The target is a VOC family protein from Paenibacillus.

Target sequence: MEFHHIGMAVNNIKQYYNNYLMLFGFNEITPIKILESQKVKIAYAINNQGVKIELIEALDETSPAYNVLRRRNGGLYHLGFTTPELLKDIEMLKQIGFRVVSLGEDVAFLLAPTMELYELVED

Starting minibinder: NSSPRAEGLLAVDMVNIIRENPGMSEDEMIEEIKKQIKEELGDDEEKYKFLVELFVDIVKEEYNQ

In silico complex, binder last:
Amino acid sequence: MEFHHIGMAVNNIKQYYNNYLMLFGFNEITPIKILESQKVKIAYAINNQGVKIELIEALDETSPAYNVLRRRNGGLYHLGFTTPELLKDIEMLKQIGFRVVSLGEDVAFLLAPTMELYELVED
Amino acid sequence: NSSPRAEGLLAVDMVNIIRENPGMSEDEMIEEIKKQIKEELGDDEEKYKFLVELFVDIVKEEYNQ
Repeated sequence: MEFHHIGMAVNNIKQYYNNYLMLFGFNEITPIKILESQKVKIAYAINNQGVKIELIEALDETSPAYNVLRRRNGGLYHLGFTTPELLKDIEMLKQIGFRVVSLGEDVAFLLAPTMELYELVED
Repeated sequence: NSSPRAEGLLAVDMVNIIRENPGMSEDEMIEEIKKQIKEELGDDEEKYKFLVELFVDIVKEEYNQ
């Protein structure tokens, strides 16, 4: 597994990036990508050291994330990693007390035993 | 069908509810968790049941420590 990004939930990607992350050396941002099946928008803010912040915004009111973001104003919510063997790594993590929250085709979200959220993305 | 990022965020919100309400009884917490998950996933019974079972187990562990 390799570290890939820090996940941050926000109410508005462009607004958060322009108002805050640019002040801290995140001078590059990818185009906003709509993940229709996941009901979110994402973009990556990247600093000069290659650190990536994955900014995630609810697509609309049909997203399960919509009300959560409105109540919490968002925030840092997961660490993301790439893996060549998603299912194998899931089974290993389950053996040490991680719990699967959601499983997609090439992505899984898990809670650590201490309740931090981890994302695995198969590359 | 699957919304891993949105479901992950909902899960973090459920963790926060558990941590922020230490005065709530185990039964009250389970009912609050079910209510919140139903509000967001009530139309998807399979995902609703999966996440409710997950968080009921978590609540029981937290309250027995």

All structures and binding outcomes here come from computational prediction, and none is measured in an experiment.

## Variant 1: D13E + K47R

Binder D13, in helix 1, touches target V68 and forms salt bridges with R71 and R72. Binder K47, in helix 3, has no lasting contact with the target.

The modelled interface improves, and both changes carry forward. E13 keeps V68 and the R72 salt bridge, while R47 hydrogen-bonds to the backbone of target V101. Arginine's reach may help, but either change could be responsible.

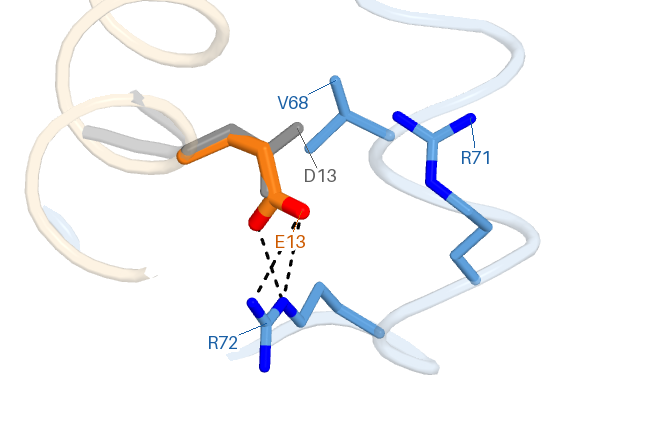
D13E beside target V68, R71 and R72, with the old side chain gray, the new one orange and target residues blue. These views use one predicted model apiece and draw its polar contacts as dashes; the text counts only contacts that most of the models share.

## Variant 2: V15A + E40K

Binder V15, in helix 1, rests against target L111 and M115. Binder E40, in helix 2, touches target P64 and hydrogen-bonds to N67.

This variant ranks worse than the best design so far. A15 reaches only M115, and K40 only V68. Reduced hydrophobic contact and the reversed charge are both plausible costs.

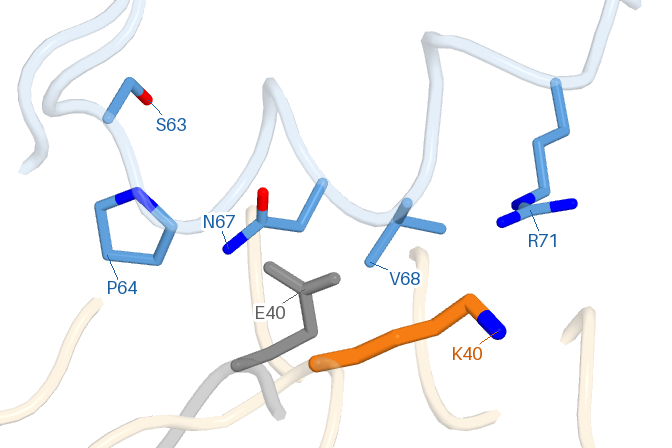
E40K with target S63, P64, N67, V68 and R71.

## Variant 3: G8A + E13D

Binder G8, in helix 1, only grazes target Y77, V101, F109 and L117. Binder E13 contacts target V68 and pairs with R72.

The modelled interface deteriorates. A8 meets F109 and L117, and D13 pairs with both R71 and R72, but binder R5 loses its backbone hydrogen bond to target Y77. Even a methyl group may crowd this spot, though the shorter acid could also matter.

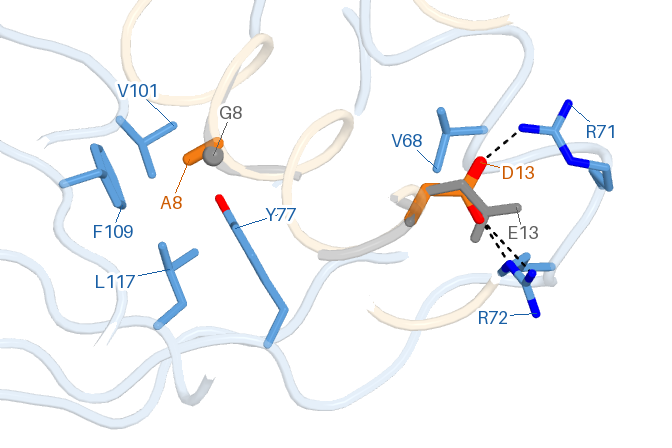
G8A and E13D with target V68, R71, R72, Y77, V101, F109 and L117.

## Variant 4: P4K + L9I

In the binder's first helix, P4 lies against target Q38, S102, V107 and F109, and L9 against A9, A65, V68, L69 and Y77.

The pair ranks worse. I9 keeps leucine's partners, while K4 exchanges Q38 and V107 for L103 and G104. Proline's rigid ring may seat the start of the helix better, although isoleucine's different branching could contribute.

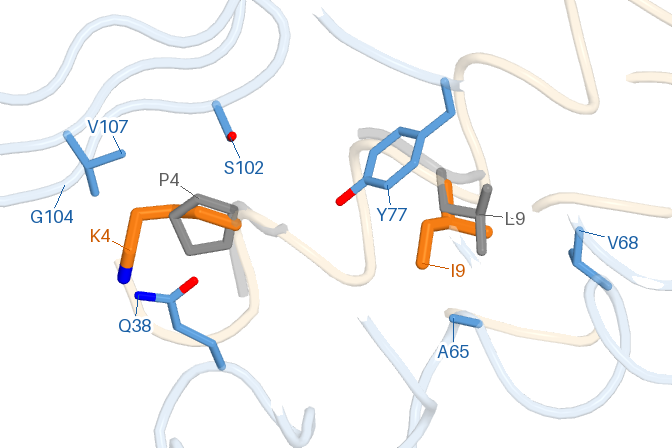
P4K and L9I with target Q38, A65, V68, Y77, S102, G104 and V107.

## Variant 5: E7Q + R47E

Binder E7, in helix 1, hydrogen-bonds to target S102, and binder R47 to the backbone of neighbouring V101.

The result ranks worse. Q7 still touches S102 without the hydrogen bond, and E47 loses regular contact with the target. Weaker polar anchoring to this strand is a likely reason.

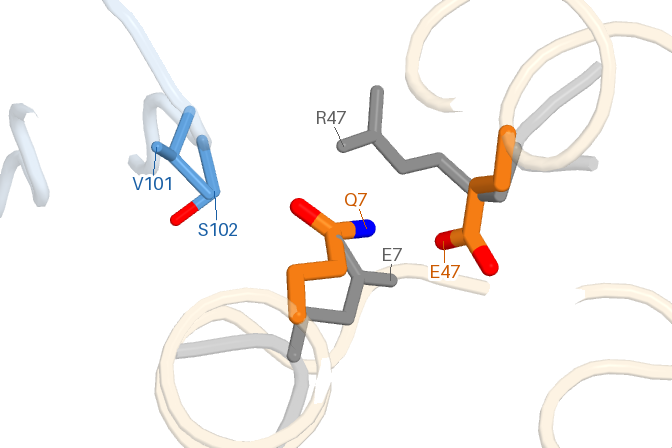
E7Q and R47E near target V101 and S102.

## Variant 6: E7I + F55H

Binder E7 supplies the hydrogen bond to target S102, while binder F55, in helix 3, leans on target L111.

Here the modelled interface deteriorates sharply. I7 touches S102 but has no polar group to offer, and the smaller, more polar H55 lets go of L111. Either loss could account for the drop.

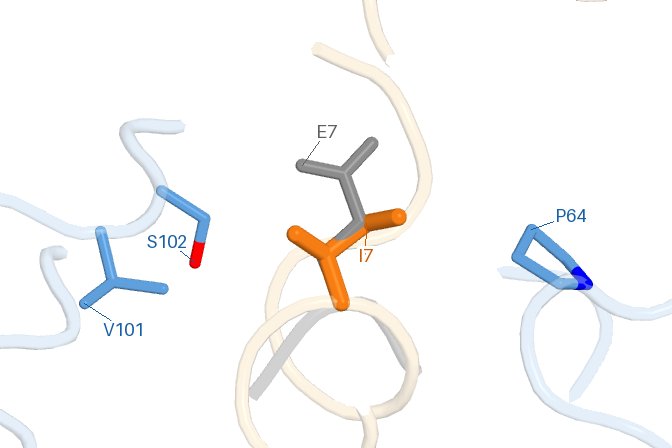
E7I with target P64, V101 and S102.

## Variant 7: L9M + E40N

Binder L9 sits in the hydrophobic patch around target V68, L69 and Y77. Binder E40 contacts target P64 and N67.

The ranking is essentially unchanged, and neither change is kept. M9 trades V68 for I56, and N40 touches only P64. Flexible methionine seems to suit the patch, and a small polar residue may be tolerable at 40, unless the two effects cancel.

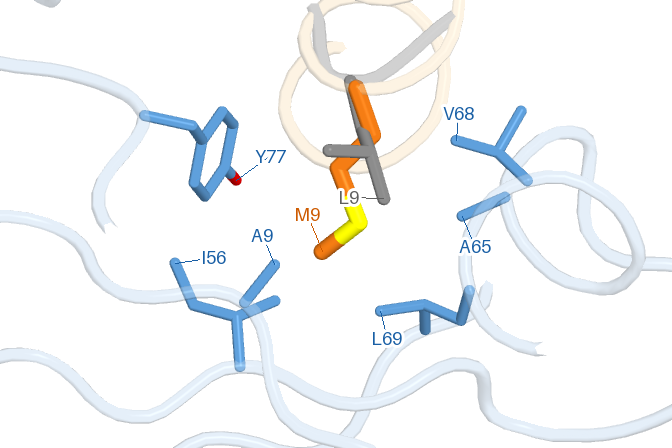
L9M among target A9, I56, A65, V68, L69 and Y77.

## Variant 8: E7Y + E13R

Both binder glutamates have polar partners on the target: S102 for E7 and R72 for E13.

This combination ranks far worse. Y7 touches S102 without hydrogen-bonding, and R13 loses the salt bridge and lies close to target R71. Repulsion between like charges probably adds to any cost at position 7.

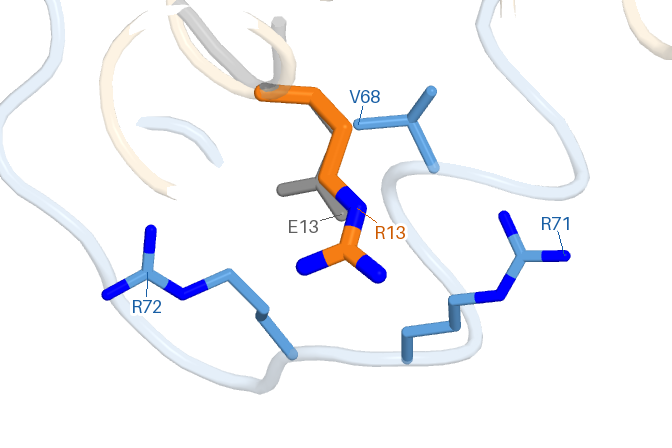
E13R beside target V68, R71 and R72.

## Variant 9: E7D

This change shortens binder E7, the partner of target S102, by one methylene group.

The modelled interface deteriorates. D7 retains the hydrogen bond, so that bond alone is not enough. Nearby, binder S2 and S3 lose hydrogen bonds to the backbone of target L103 and S37. Glutamate's length may let the binder's N-terminus settle more comfortably.

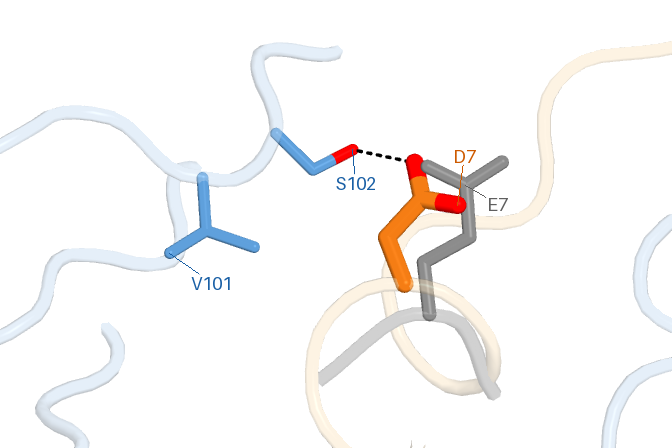
E7D near target V101 and S102.

## Variant 10: I33V

Binder I33, in helix 2, makes no regular contact with the target.

The variant ranks about the same and is not kept. V33 is also away from the interface, so removing one carbon probably matters little to it.

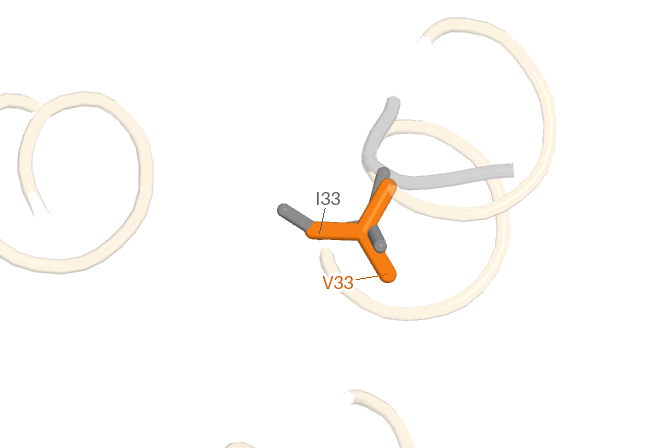
I33V, with no target residue close enough to show.

## Variant 11: L10R + L54F

Binder L10, in helix 1, just brushes target P64 and V68. Binder L54, in helix 3, lies against target R99 and V101.

A steep deterioration of the modelled interface follows. R10 finds no stable partner, while F54 adds V100 and L111. The extra contacts do not explain the result; the ring may be too bulky, or L10 may support the binder's own fold.

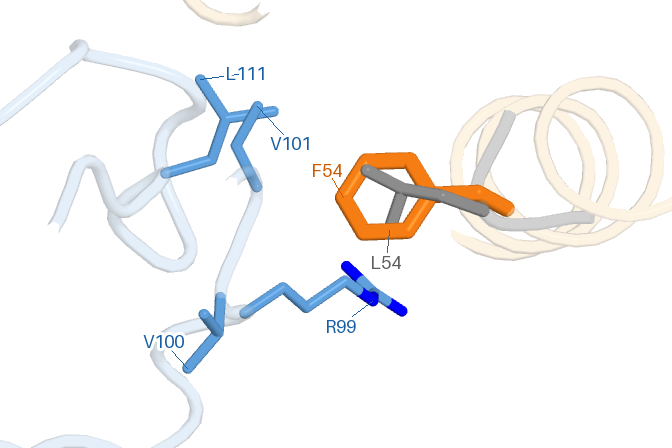
L54F with target R99, V100, V101 and L111.

## Variant 12: R5H + G8V

Binder R5, in helix 1, forms salt bridges with target E54 and E119, hydrogen-bonds to Q38 and Y77, and touches L35, V40 and F109. Binder G8 lightly skims target F109, L117 and their neighbours.

These changes rank far worse. H5 keeps a hydrogen bond to Q38 but loses the salt bridges, as expected of a shorter, mostly neutral side chain. V8 meets F109 and L117, as alanine does, so crowding may contribute too.

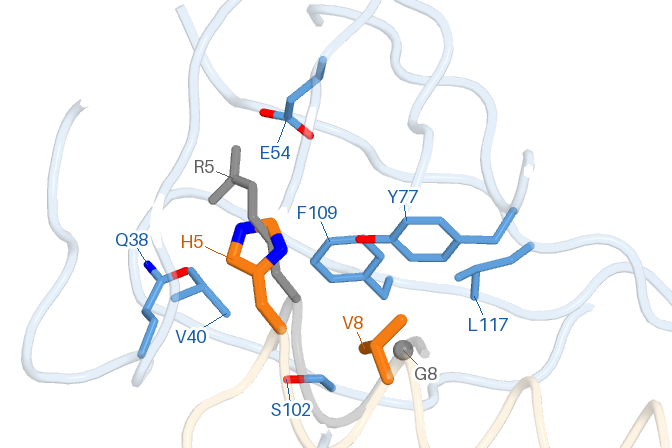
R5H and G8V with target Q38, V40, E54, Y77, S102, F109 and L117.

## Variant 13: N16D

Binder N16, in helix 1, touches target R72.

The modelled interface improves, and this becomes the best design so far. D16 forms a salt bridge with R72, probably helping by adding a complementary charge with almost no change in size. The pose also adjusts: binder S3 moves its hydrogen bond from the backbone of target S37 to that of Q38, and binder R5 gains contact with target I56.

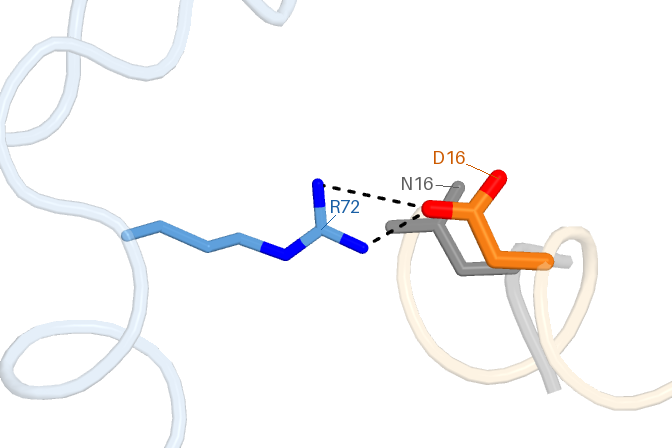
N16D beside target R72.

## Variant 14: E13D + E40L

Binder E13 now pairs with both target R71 and R72 and touches V68. Binder E40 lies along target A65, N67 and V68, hydrogen-bonding to the backbone from A65 to N67 and to the N67 side chain.

The variant ranks worse. D13 keeps the R71 salt bridge but loses R72, and L40 only grazes P64. Losing the polar network around position 40 is a likely cost, though two changes are involved.

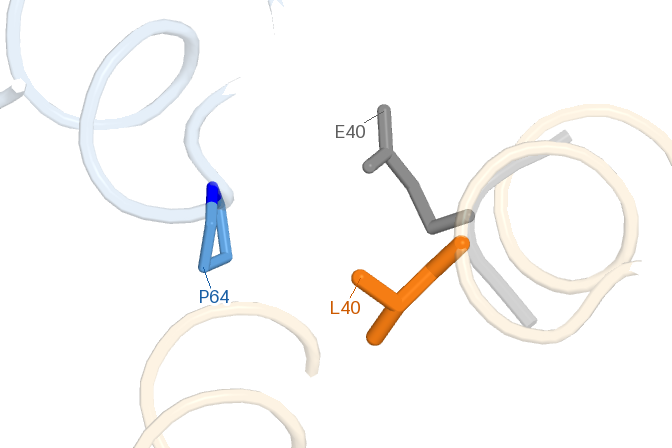
E40L near target P64, with the old binder overlaid on the new pose.

## Variant 15: E40F

An aromatic ring replaces binder E40, the hydrogen-bond partner of target A65, Y66 and N67.

The modelled interface deteriorates. F40 rests against P64 and A65, but the hydrogen bonds disappear. Exposed backbone groups near the start of a helix suit a carboxylate, and hydrophobic contact apparently cannot compensate.

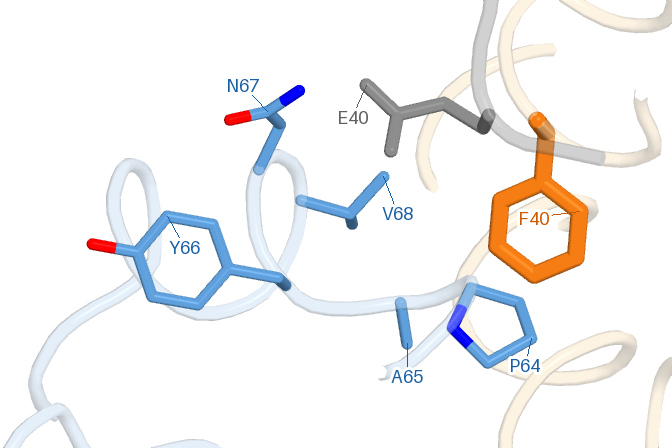
E40F with target P64, A65, Y66, N67 and V68.

## Variant 16: E40L

Leucine replaces binder E40 at its site along target A65 to V68, this time with E13 retained.

It ranks far worse. L40 touches only P64, supporting the inference that this site prefers a polar partner. The contacts do not explain why the drop is larger than when E13D accompanies it.

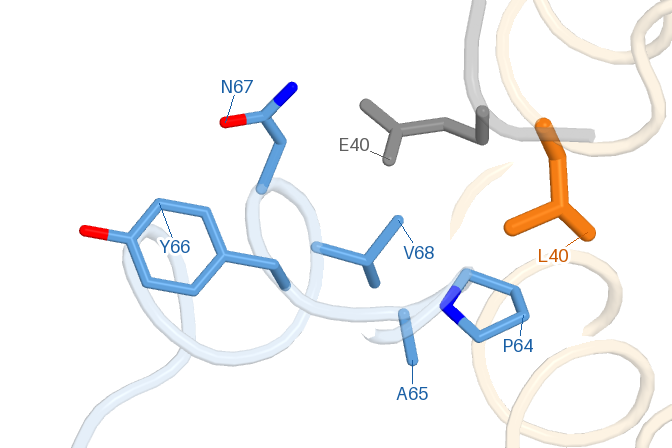
E40L with target P64, A65, Y66, N67 and V68.

## What the target wants

The best design overall is variant 13, carrying D13E + N16D + K47R. It ranks better than the start, and its interface is predicted with confidence.

Final sequence: NSSPRAEGLLAVEMVDIIRENPGMSEDEMIEEIKKQIKEELGDDEERYKFLVELFVDIVKEEYNQ

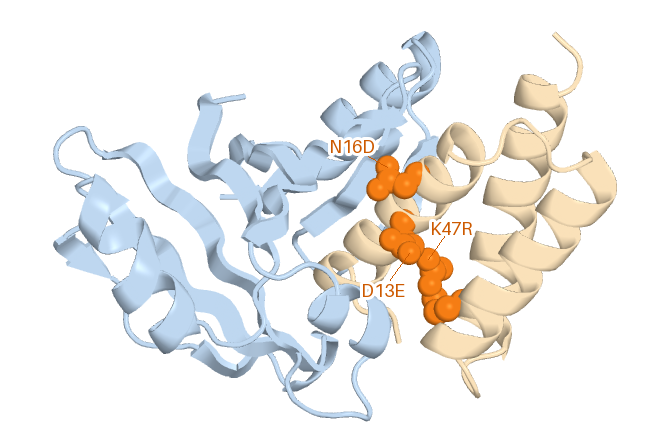
The final complex, with the target pale blue, the binder pale orange and the changed side chains as orange spheres.

The predictions favor a first helix with proline at 4, a long cation at 5 for target E54 and E119, and glutamate at 7 for target S102. Glycine appears to suit position 8. Hydrophobic residues at binder 9, 12 and 15 cover the surface formed by target L69, Y77, L111, M115 and L117. Acids at 13 and 16 complement target R71 and R72, with N16D the only gain traced to a single change.

In helix 2, the predictions favor glutamate at 40 against target A65 to N67, though asparagine may be tolerated. In helix 3, they favor keeping R47 for the target's V101 backbone and L54 and F55 for its V101 and L111 side chains.

The clearest things to avoid are hydrophobic residues at 40 and a shortened acid at 7. Paired changes also argue, less firmly, against a positive charge at 13, a short residue at 5 and added bulk at 8 or 54.